Minibinder mutations against an Actinomycetes polyketide cyclase

The target is a polyketide cyclase from Actinomycetes.

Target sequence: MDVNDYRFVSDWYLPADRDATFDALVDVASYPQWWPQVRSVEQYDAETATVMVRSFLPYSLRVLTTQSRKDRGAGVLEARLDGDMTGCSRWTLTATGTGCAVRYEQQVVARRALLRRLGLVARPFFRLNHAVMMRAGERGLRRYVGSD

Starting minibinder sequence: NEDDEEELREIIEEFIEALEEFAERAERRRGISSSPSSGSGLFERLQDLVEYLSDEEFDELLEIQEEFGDRFERVEERRRRQ

Predicted starting complex, target first:
Amino acid sequence: MDVNDYRFVSDWYLPADRDATFDALVDVASYPQWWPQVRSVEQYDAETATVMVRSFLPYSLRVLTTQSRKDRGAGVLEARLDGDMTGCSRWTLTATGTGCAVRYEQQVVARRALLRRLGLVARPFFRLNHAVMMRAGERGLRRYVGSD
Amino acid sequence: NEDDEEELREIIEEFIEALEEFAERAERRRGISSSPSSGSGLFERLQDLVEYLSDEEFDELLEIQEEFGDRFERVEERRRRQ
Repeated sequence: MDVNDYRFVSDWYLPADRDATFDALVDVASYPQWWPQVRSVEQYDAETATVMVRSFLPYSLRVLTTQSRKDRGAGVLEARLDGDMTGCSRWTLTATGTGCAVRYEQQVVARRALLRRLGLVARPFFRLNHAVMMRAGERGLRRYVGSD
Repeated sequence: NEDDEEELREIIEEFIEALEEFAERAERRRGISSSPSSGSGLFERLQDLVEYLSDEEFDELLEIQEEFGDRFERVEERRRRQ
């Protein structure tokens, strides 16, 4: 088992329309507007962008994202990730009466040469990073999709 | 370059110290026994707290992250240009 292998699952609830939430999540270029740790997005085409993410340990991760599934009917957005993290991510959206349940799943190997140079223990810090990002992301997205 | 790497390490050490002080304050407010620990112990304590932080406390945590992240990024950018 590789200690740099991570599987994360988070569930958000937004009092927002599912399709409006889907539109926000498919627009990766908008993430810096509502997700504080997403520093910048360089969009290359409709399916491909480089995302700079500020990790909780104070350094940035550069990740190339390639959309692998965009399925509004099923409420699924999937991407392949490559770079400082390699693997995949998935958003799954389900309408819930007057709101939307959002599931985020991420399966990645973290490729962190800097951490090895600094001698840092990576696993507890990545778990903390995910917790901070998820709380910030849910709060930010809720505000973003609720603002019209 | 060795000066830049030392600077990065110093930034990380200061960041860890700021996080420890934050965790101790948050734990004290909740009556939780605090004990100084290695970085791995600290990160687990913080992970346990994140869900229960007030919005104000969470914003404070994010401000710490942003301040040290900005400092770290400036040194990293300087290193890459060399």

Every structure and outcome here reflects how a prediction model sees the interface, and none comes from a laboratory measurement.

The binder with p.Ser54Gln, p.Gln65Glu and p.Asp70Glu is expected to bind about as avidly as the parent sequence, here the starting design. Glu65 still rests against target Phe56 but lacks the glutamine's hydrogen bonds to target Gln37 and the Ser55 backbone. Glu70 gives up the salt bridges to target Arg39 and Arg54. These polar contacts appear dispensable, and the parent sequence stays.

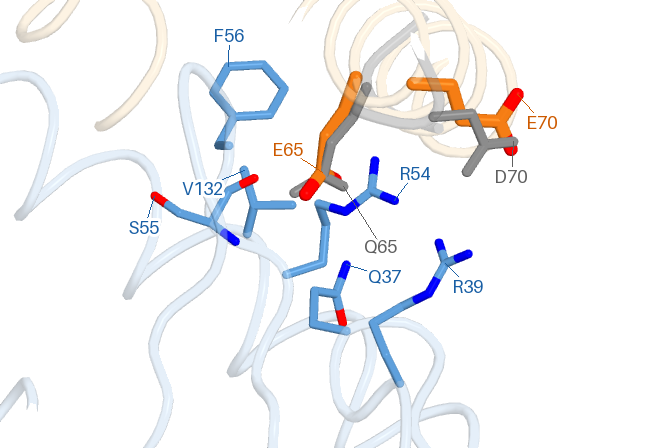
Mutations p.Gln65Glu and p.Asp70Glu with target Gln37, Arg39, Arg54 and Phe56, showing old side chains in gray, new ones in orange and target residues in blue. Dashes in these pictures mark polar contacts in a single prediction; the description keeps to bonds found in a majority of the models.

For this binder, p.Gln47Leu with p.Gln65Arg is predicted to be binding-neutral. Leu47 touches target Arg127 and Leu128, as the glutamine does. Arg65 hydrogen-bonds to the target backbone at Ser55, Phe56, Leu57 and Tyr59, but brings a positive charge close to target Arg54, which may offset the gain. Neither mutation is kept.

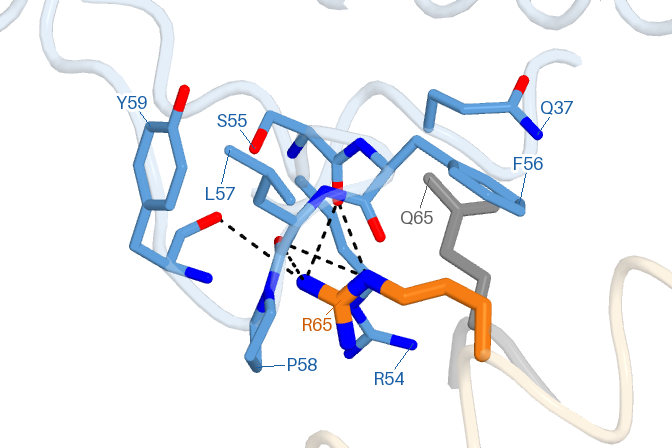
Mutation p.Gln65Arg with target Gln37 and the stretch from Arg54 to Tyr59.

When p.Gln47Glu, p.Tyr52Ala and p.Gln65Phe are introduced, the complex is predicted to be tighter. Glu47, in binder helix 2, forms a salt bridge with target Arg127. In helix 3, Phe65 trades the glutamine's hydrogen bonds for packing against target Leu57, Leu128, Asn129 and Val132, a largely hydrophobic patch suited to an aromatic ring. Binder position 52 only grazes the target either way. Both the charge pair and the packing may contribute, and all three mutations pass into the new parent sequence.

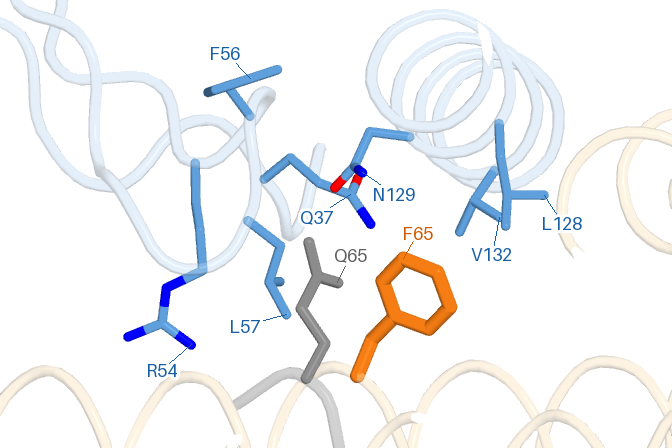
Mutation p.Gln65Phe with target Phe56, Leu57, Leu128, Asn129 and Val132.

With p.Phe15Arg, p.Phe65Thr and p.Phe72Ile, modelled engagement with the target fades. Arg15, in binder helix 1, leaves target Leu57 and Phe125 for Phe56. The short Thr65 also meets Phe56 instead of the hydrophobic patch, and Ile72 holds target Pro58 but loses Tyr59. Reduced nonpolar packing is a plausible cause, though the three effects cannot be separated. The design is dropped.

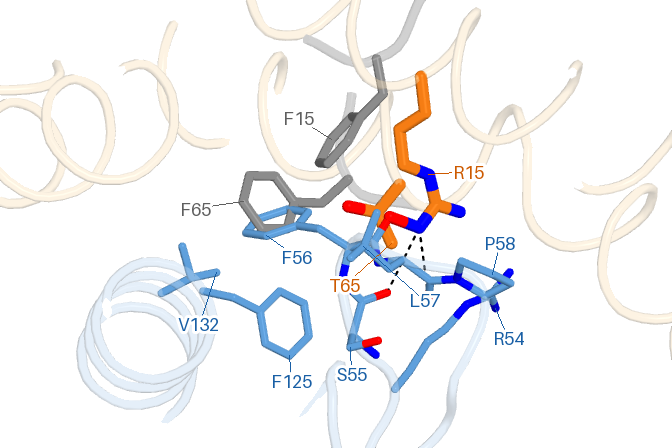
Mutations p.Phe65Thr and p.Phe15Arg with target Phe56, Leu57, Phe125 and Val132.

The p.Ala52Gln and p.Phe65Val mutations compromise predicted affinity. Binder position 52 remains at the margin, while Val65 contacts target Phe56 in place of Leu57, Leu128, Asn129 and Val132. Binder Phe15 also loses target Phe125. Valine is nonpolar but short, which suggests that position 65 needs reach as well as hydrophobicity. The parent sequence is retained.

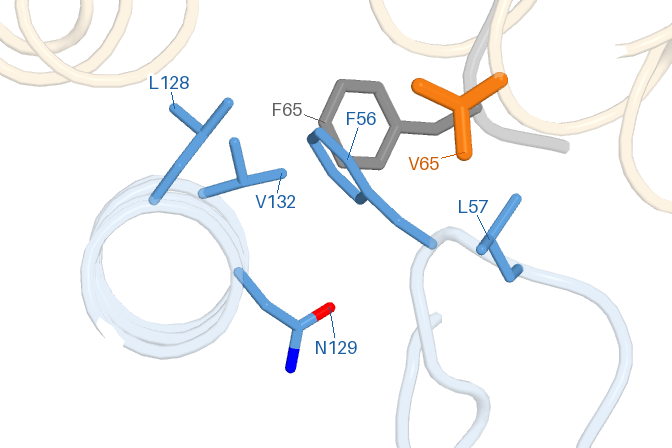
Mutation p.Phe65Val with target Phe56, Leu57, Leu128, Asn129 and Val132.

Placing p.Leu46Glu and p.Glu66Trp in the binding region strongly disfavors binding in the model. In binder helix 2, Leu46 lies against target Leu128. Glu46 adds a salt bridge to target Arg127, but its carboxylate sits beside the nonpolar Pro124 and Leu128, where shedding water may be costly. Trp66 contacts target Pro36 and Arg54 at the expense of salt bridges to Arg39 and Arg54. Either mutation could be responsible, and both are discarded.

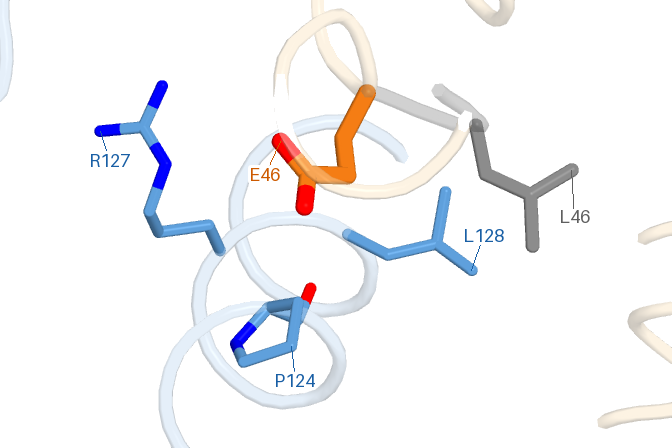
Mutation p.Leu46Glu with target Pro124, Arg127 and Leu128, the old binder overlaid on the new pose.

The binder with p.Phe43Glu and p.Leu46Val is expected to bind less avidly than the parent sequence. Phe43, in helix 2, covers target Pro124, Phe125 and Leu128, whereas Glu43 loses Leu128 and sets a charge against the other two. Val46 still reaches target Leu128, with less bulk. This face of the target probably prefers large nonpolar partners. The parent sequence is unchanged.

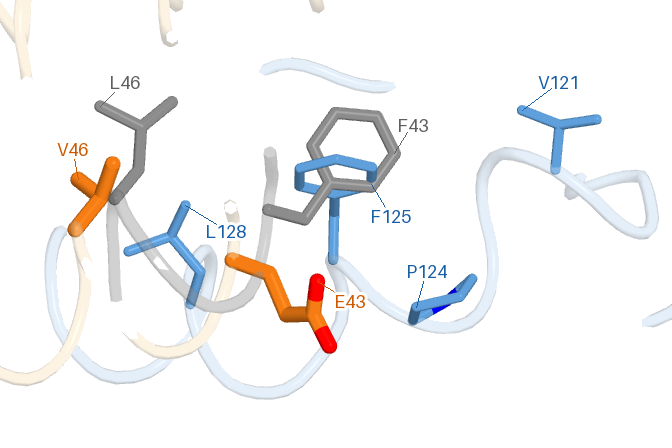
Mutations p.Phe43Glu and p.Leu46Val with target Val121, Pro124, Phe125 and Leu128.

For this binder, p.Gly39Thr with p.Ser40Ala helps predicted binding. Neither original residue, both early in helix 2, has a lasting target contact. Thr39 now meets target Val121, and Ala40 lightly brushes Val121 and Pro124. The added packing may help, as may a steadier helix, since both new residues favor helices more than those they replace. The two mutations are carried forward together in the parent sequence.

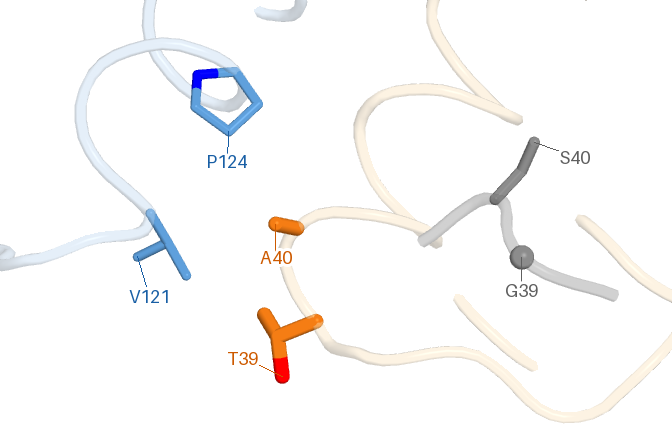
Mutations p.Ser40Ala and p.Gly39Thr with target Val121 and Pro124, the old binder overlaid on the new pose.

When p.Leu62Tyr, p.Gly69Gln and p.Phe72Leu are introduced into helix 3, the modelled complex is about as tight as before. Tyr62 settles against target Gln37, Phe56 and Val132, both Tyr62 and Gln69 hydrogen-bond to target Arg54, and Leu72 touches target Leu57 and Pro58. Meanwhile binder Phe65 loses target Leu57 and binder Asp70 loses its salt bridge, so gains and losses may cancel. The design is not adopted.

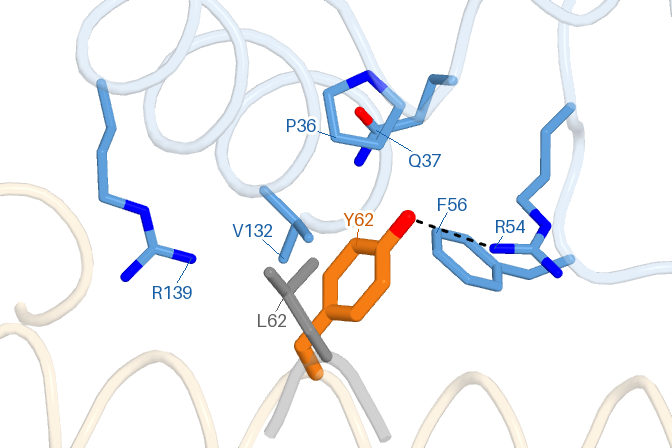
Mutation p.Leu62Tyr with target Gln37, Arg54, Phe56 and Val132.

With p.Phe58Lys, p.Glu66Phe and p.Glu73Asp, predicted engagement fades sharply. Phe58, in binder helix 3, spans target Val132, Arg135, Ala136 and Arg139, but Lys58 retains only Arg135. Phe66 touches target Pro36, and Asp73 preserves the salt bridge to target Arg54. The binder shifts, and its Thr39 and Val50 lose packing. Replacing a ring with a positive charge among arginines is a plausible cause, although it is not tested alone. The parent sequence stays.

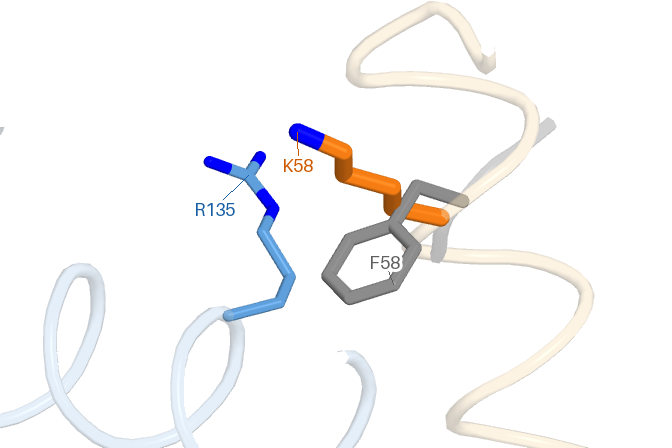
Mutation p.Phe58Lys with target Arg135, the old binder overlaid on the new pose.

The p.Asn1Ser, p.Glu51Asn and p.Leu62Glu mutations spare computed affinity. The binder's first residue makes no stable contact. Asn51 removes a negative charge near target Glu138, and Glu62 gains a salt bridge to target Arg139. Both changes look favorable, so the contacts do not explain the absence of a gain. None is carried forward.

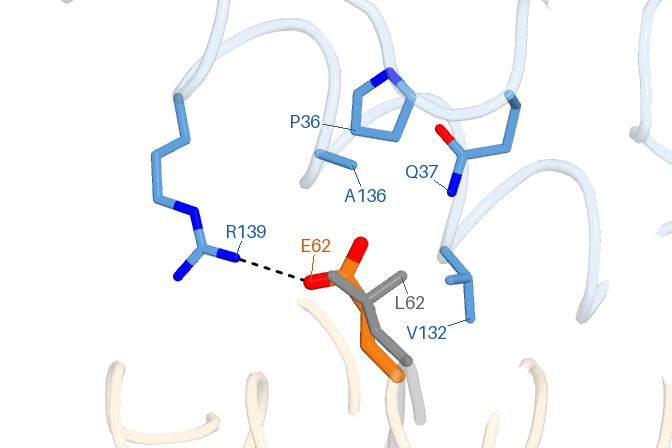
Mutation p.Leu62Glu with target Gln37, Val132 and Arg139.

Introducing p.Val50Met, p.Glu51Tyr and p.Phe58Pro into the binding region strongly disfavors predicted binding. The model cannot place this binder reliably, so its new contacts are unknown. In the parent sequence, Val50 fits against target Ala131, Val132 and Arg135, on the same helix that Phe58 covers. Proline removes the ring and may distort binder helix 3, and methionine may crowd the valine's site, but both ideas are conjecture. The design is dropped.

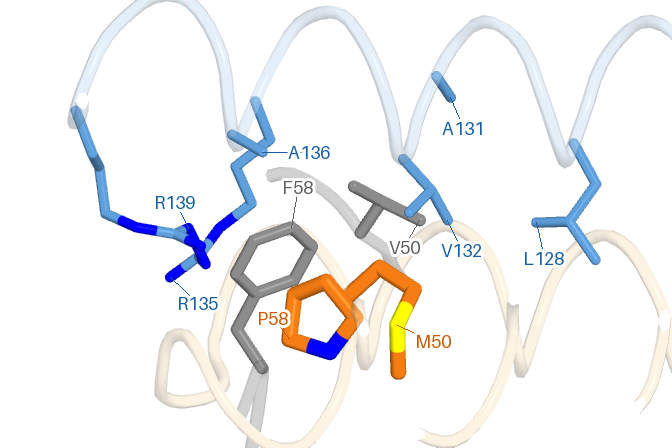
Mutations p.Val50Met and p.Phe58Pro with target Ala131, Val132, Arg135, Ala136 and Arg139.

The binder with p.Asn1Ser and p.Glu10Arg is expected to bind as avidly as the parent sequence. These positions, at the N terminus and in helix 1, have no persistent target contact before or after, which fits the outcome. Elsewhere, binder Glu66 pairs with target Arg54 and binder Phe65 loses target Val132. The parent sequence is retained.

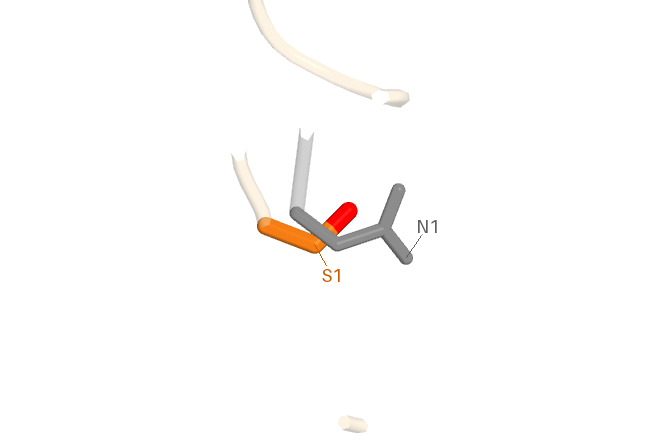
Mutation p.Asn1Ser, with no target residue near enough to be drawn.

For this binder, combining p.Phe58Tyr, p.Leu61Phe and p.Glu76Asp hinders modelled binding. Tyr58 keeps the phenylalanine's packing and adds hydrogen bonds to the target backbone at Val132 and Ala136. Phe61 presses on target Leu128 and Val132, where leucine only skims Val132, and Asp76 stays off the target. The contacts do not account for the decline, though extra bulk in helix 3 might strain a close fit. The mutations are discarded.

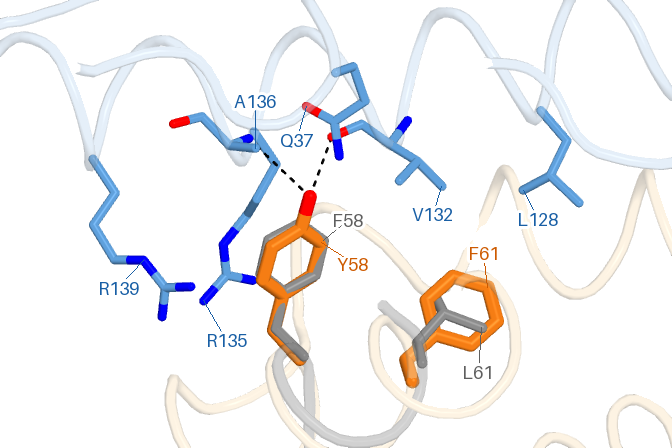
Mutations p.Phe58Tyr and p.Leu61Phe with target Leu128, Val132, Arg135, Ala136 and Arg139.

When p.Asp55Glu, p.Glu66Leu and p.Glu76Lys are introduced, the predicted strength of the complex is essentially no different. Glu55 preserves the salt bridges to target Arg135 and Arg139, suggesting that either acid serves at this end of helix 3. Leu66 meets target Pro36, Lys76 hardly reaches the target, and binder Glu73 loses its pairing with target Arg54. The parent sequence stays.

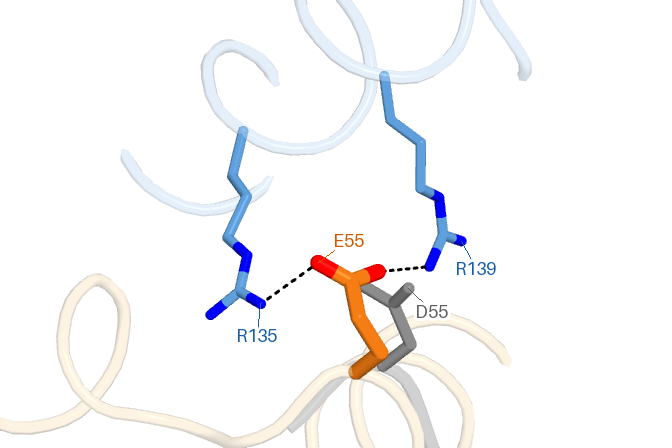
Mutation p.Asp55Glu with target Arg135 and Arg139.

With p.Glu51Asn and p.Leu62Glu, this time without the N-terminal mutation, computed engagement remains steady. Asn51 again relieves the like-charge pairing with target Glu138, and Glu62 again bridges to target Arg139. Water may screen these charges enough that adjusting them brings little. The pair is not kept.

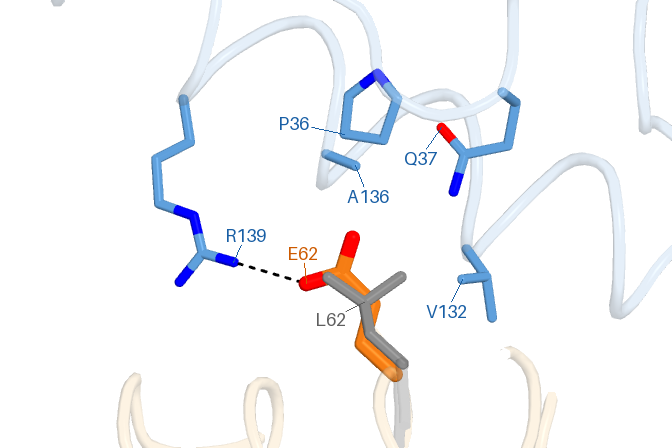
Mutation p.Leu62Glu with target Pro36, Gln37, Val132, Ala136 and Arg139.

The p.Ser35Pro and p.Glu51Asn mutations leave predicted affinity about where it is. Position 35 lies in a binder loop with no sustained target contact, and Asn51 only brushes target Arg135. The proximity of binder Glu51 to target Glu138 therefore seems to cost little, and the parent sequence is unchanged.

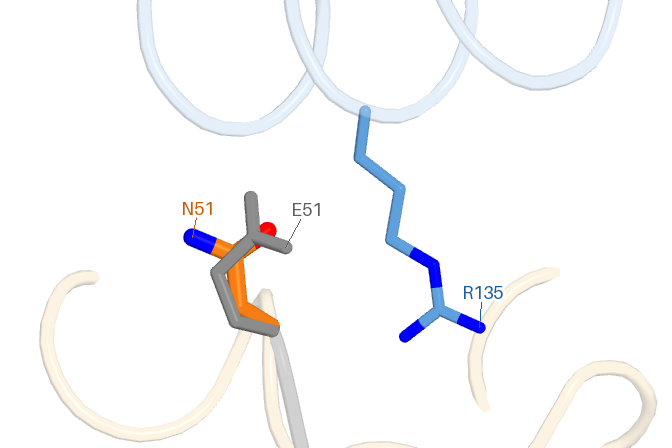
Mutation p.Glu51Asn with target Arg135.

Within the binding region, p.Ala40Arg and p.Phe65Met have a neutral influence on modelled binding. Arg40 finds no lasting partner, and binder Thr39 loses target Val121, so that contact appears nonessential. Met65 loses target Leu128 but keeps Leu57, Asn129 and Val132. A long, flexible hydrophobic side chain can apparently fill the site that valine and threonine miss. The parent sequence is retained.

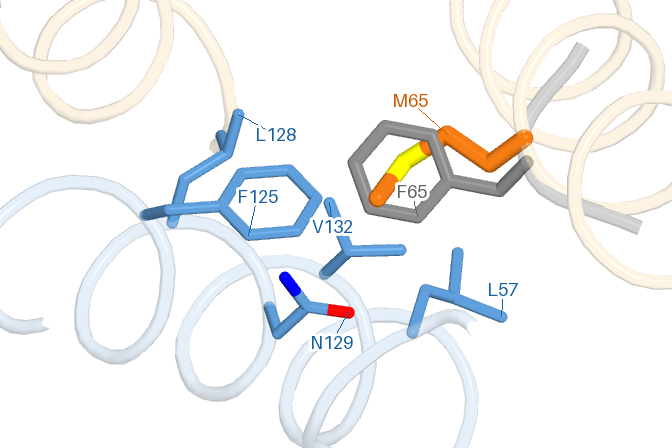
Mutation p.Phe65Met with target Leu57, Leu128, Asn129 and Val132.

The best design overall carries p.Gly39Thr, p.Ser40Ala, p.Gln47Glu, p.Tyr52Ala and p.Gln65Phe. It is predicted to bind better than the starting design, and its interface is modelled with confidence.

Final sequence: NEDDEEELREIIEEFIEALEEFAERAERRRGISSSPSSTAGLFERLEDLVEALSDEEFDELLEIFEEFGDRFERVEERRRRQ

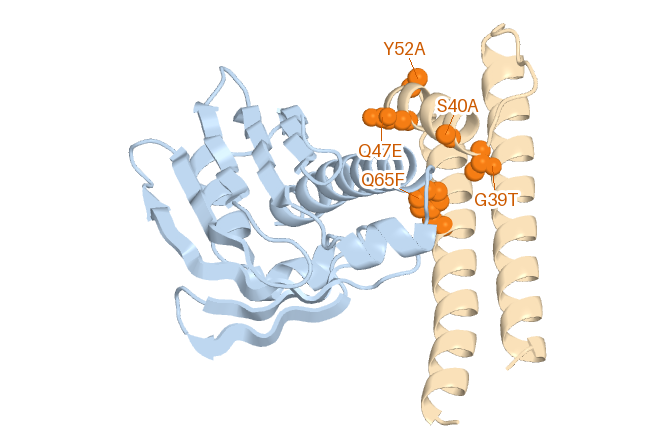
The whole final complex, with the target in pale blue, the binder in pale orange and side chains that differ from the start as orange spheres.

The predictions favor a binder that lays nonpolar side chains along the target's helical surface from Val121 to Ala136 and against its loop residues Leu57 and Pro58. Binder Phe43, Leu46 and Val50 in helix 2 and Phe58 and Phe65 in helix 3 form this core, flanked by Phe15, Phe68 and Phe72. Position 65 does best with a long hydrophobic residue, either phenylalanine or methionine, and threonine and alanine at positions 39 and 40 are jointly preferred to glycine and serine. Because mutations arrive in groups, each preference for a single position is an inference.

Around the core, the favored design sets acids opposite target arginines: binder Glu47 faces Arg127, Asp55 faces Arg135 and Arg139, Asp59 faces Arg139, and Asp70 and Glu73 face Arg54. Individual bridges to target Arg54 appear expendable, and extra hydrogen bonds or salt bridges do not reliably improve predicted binding. The predictions argue against charges at binder positions 43, 46 and 58, short side chains at 65, proline at 58, and enlarging 58 and 61 together.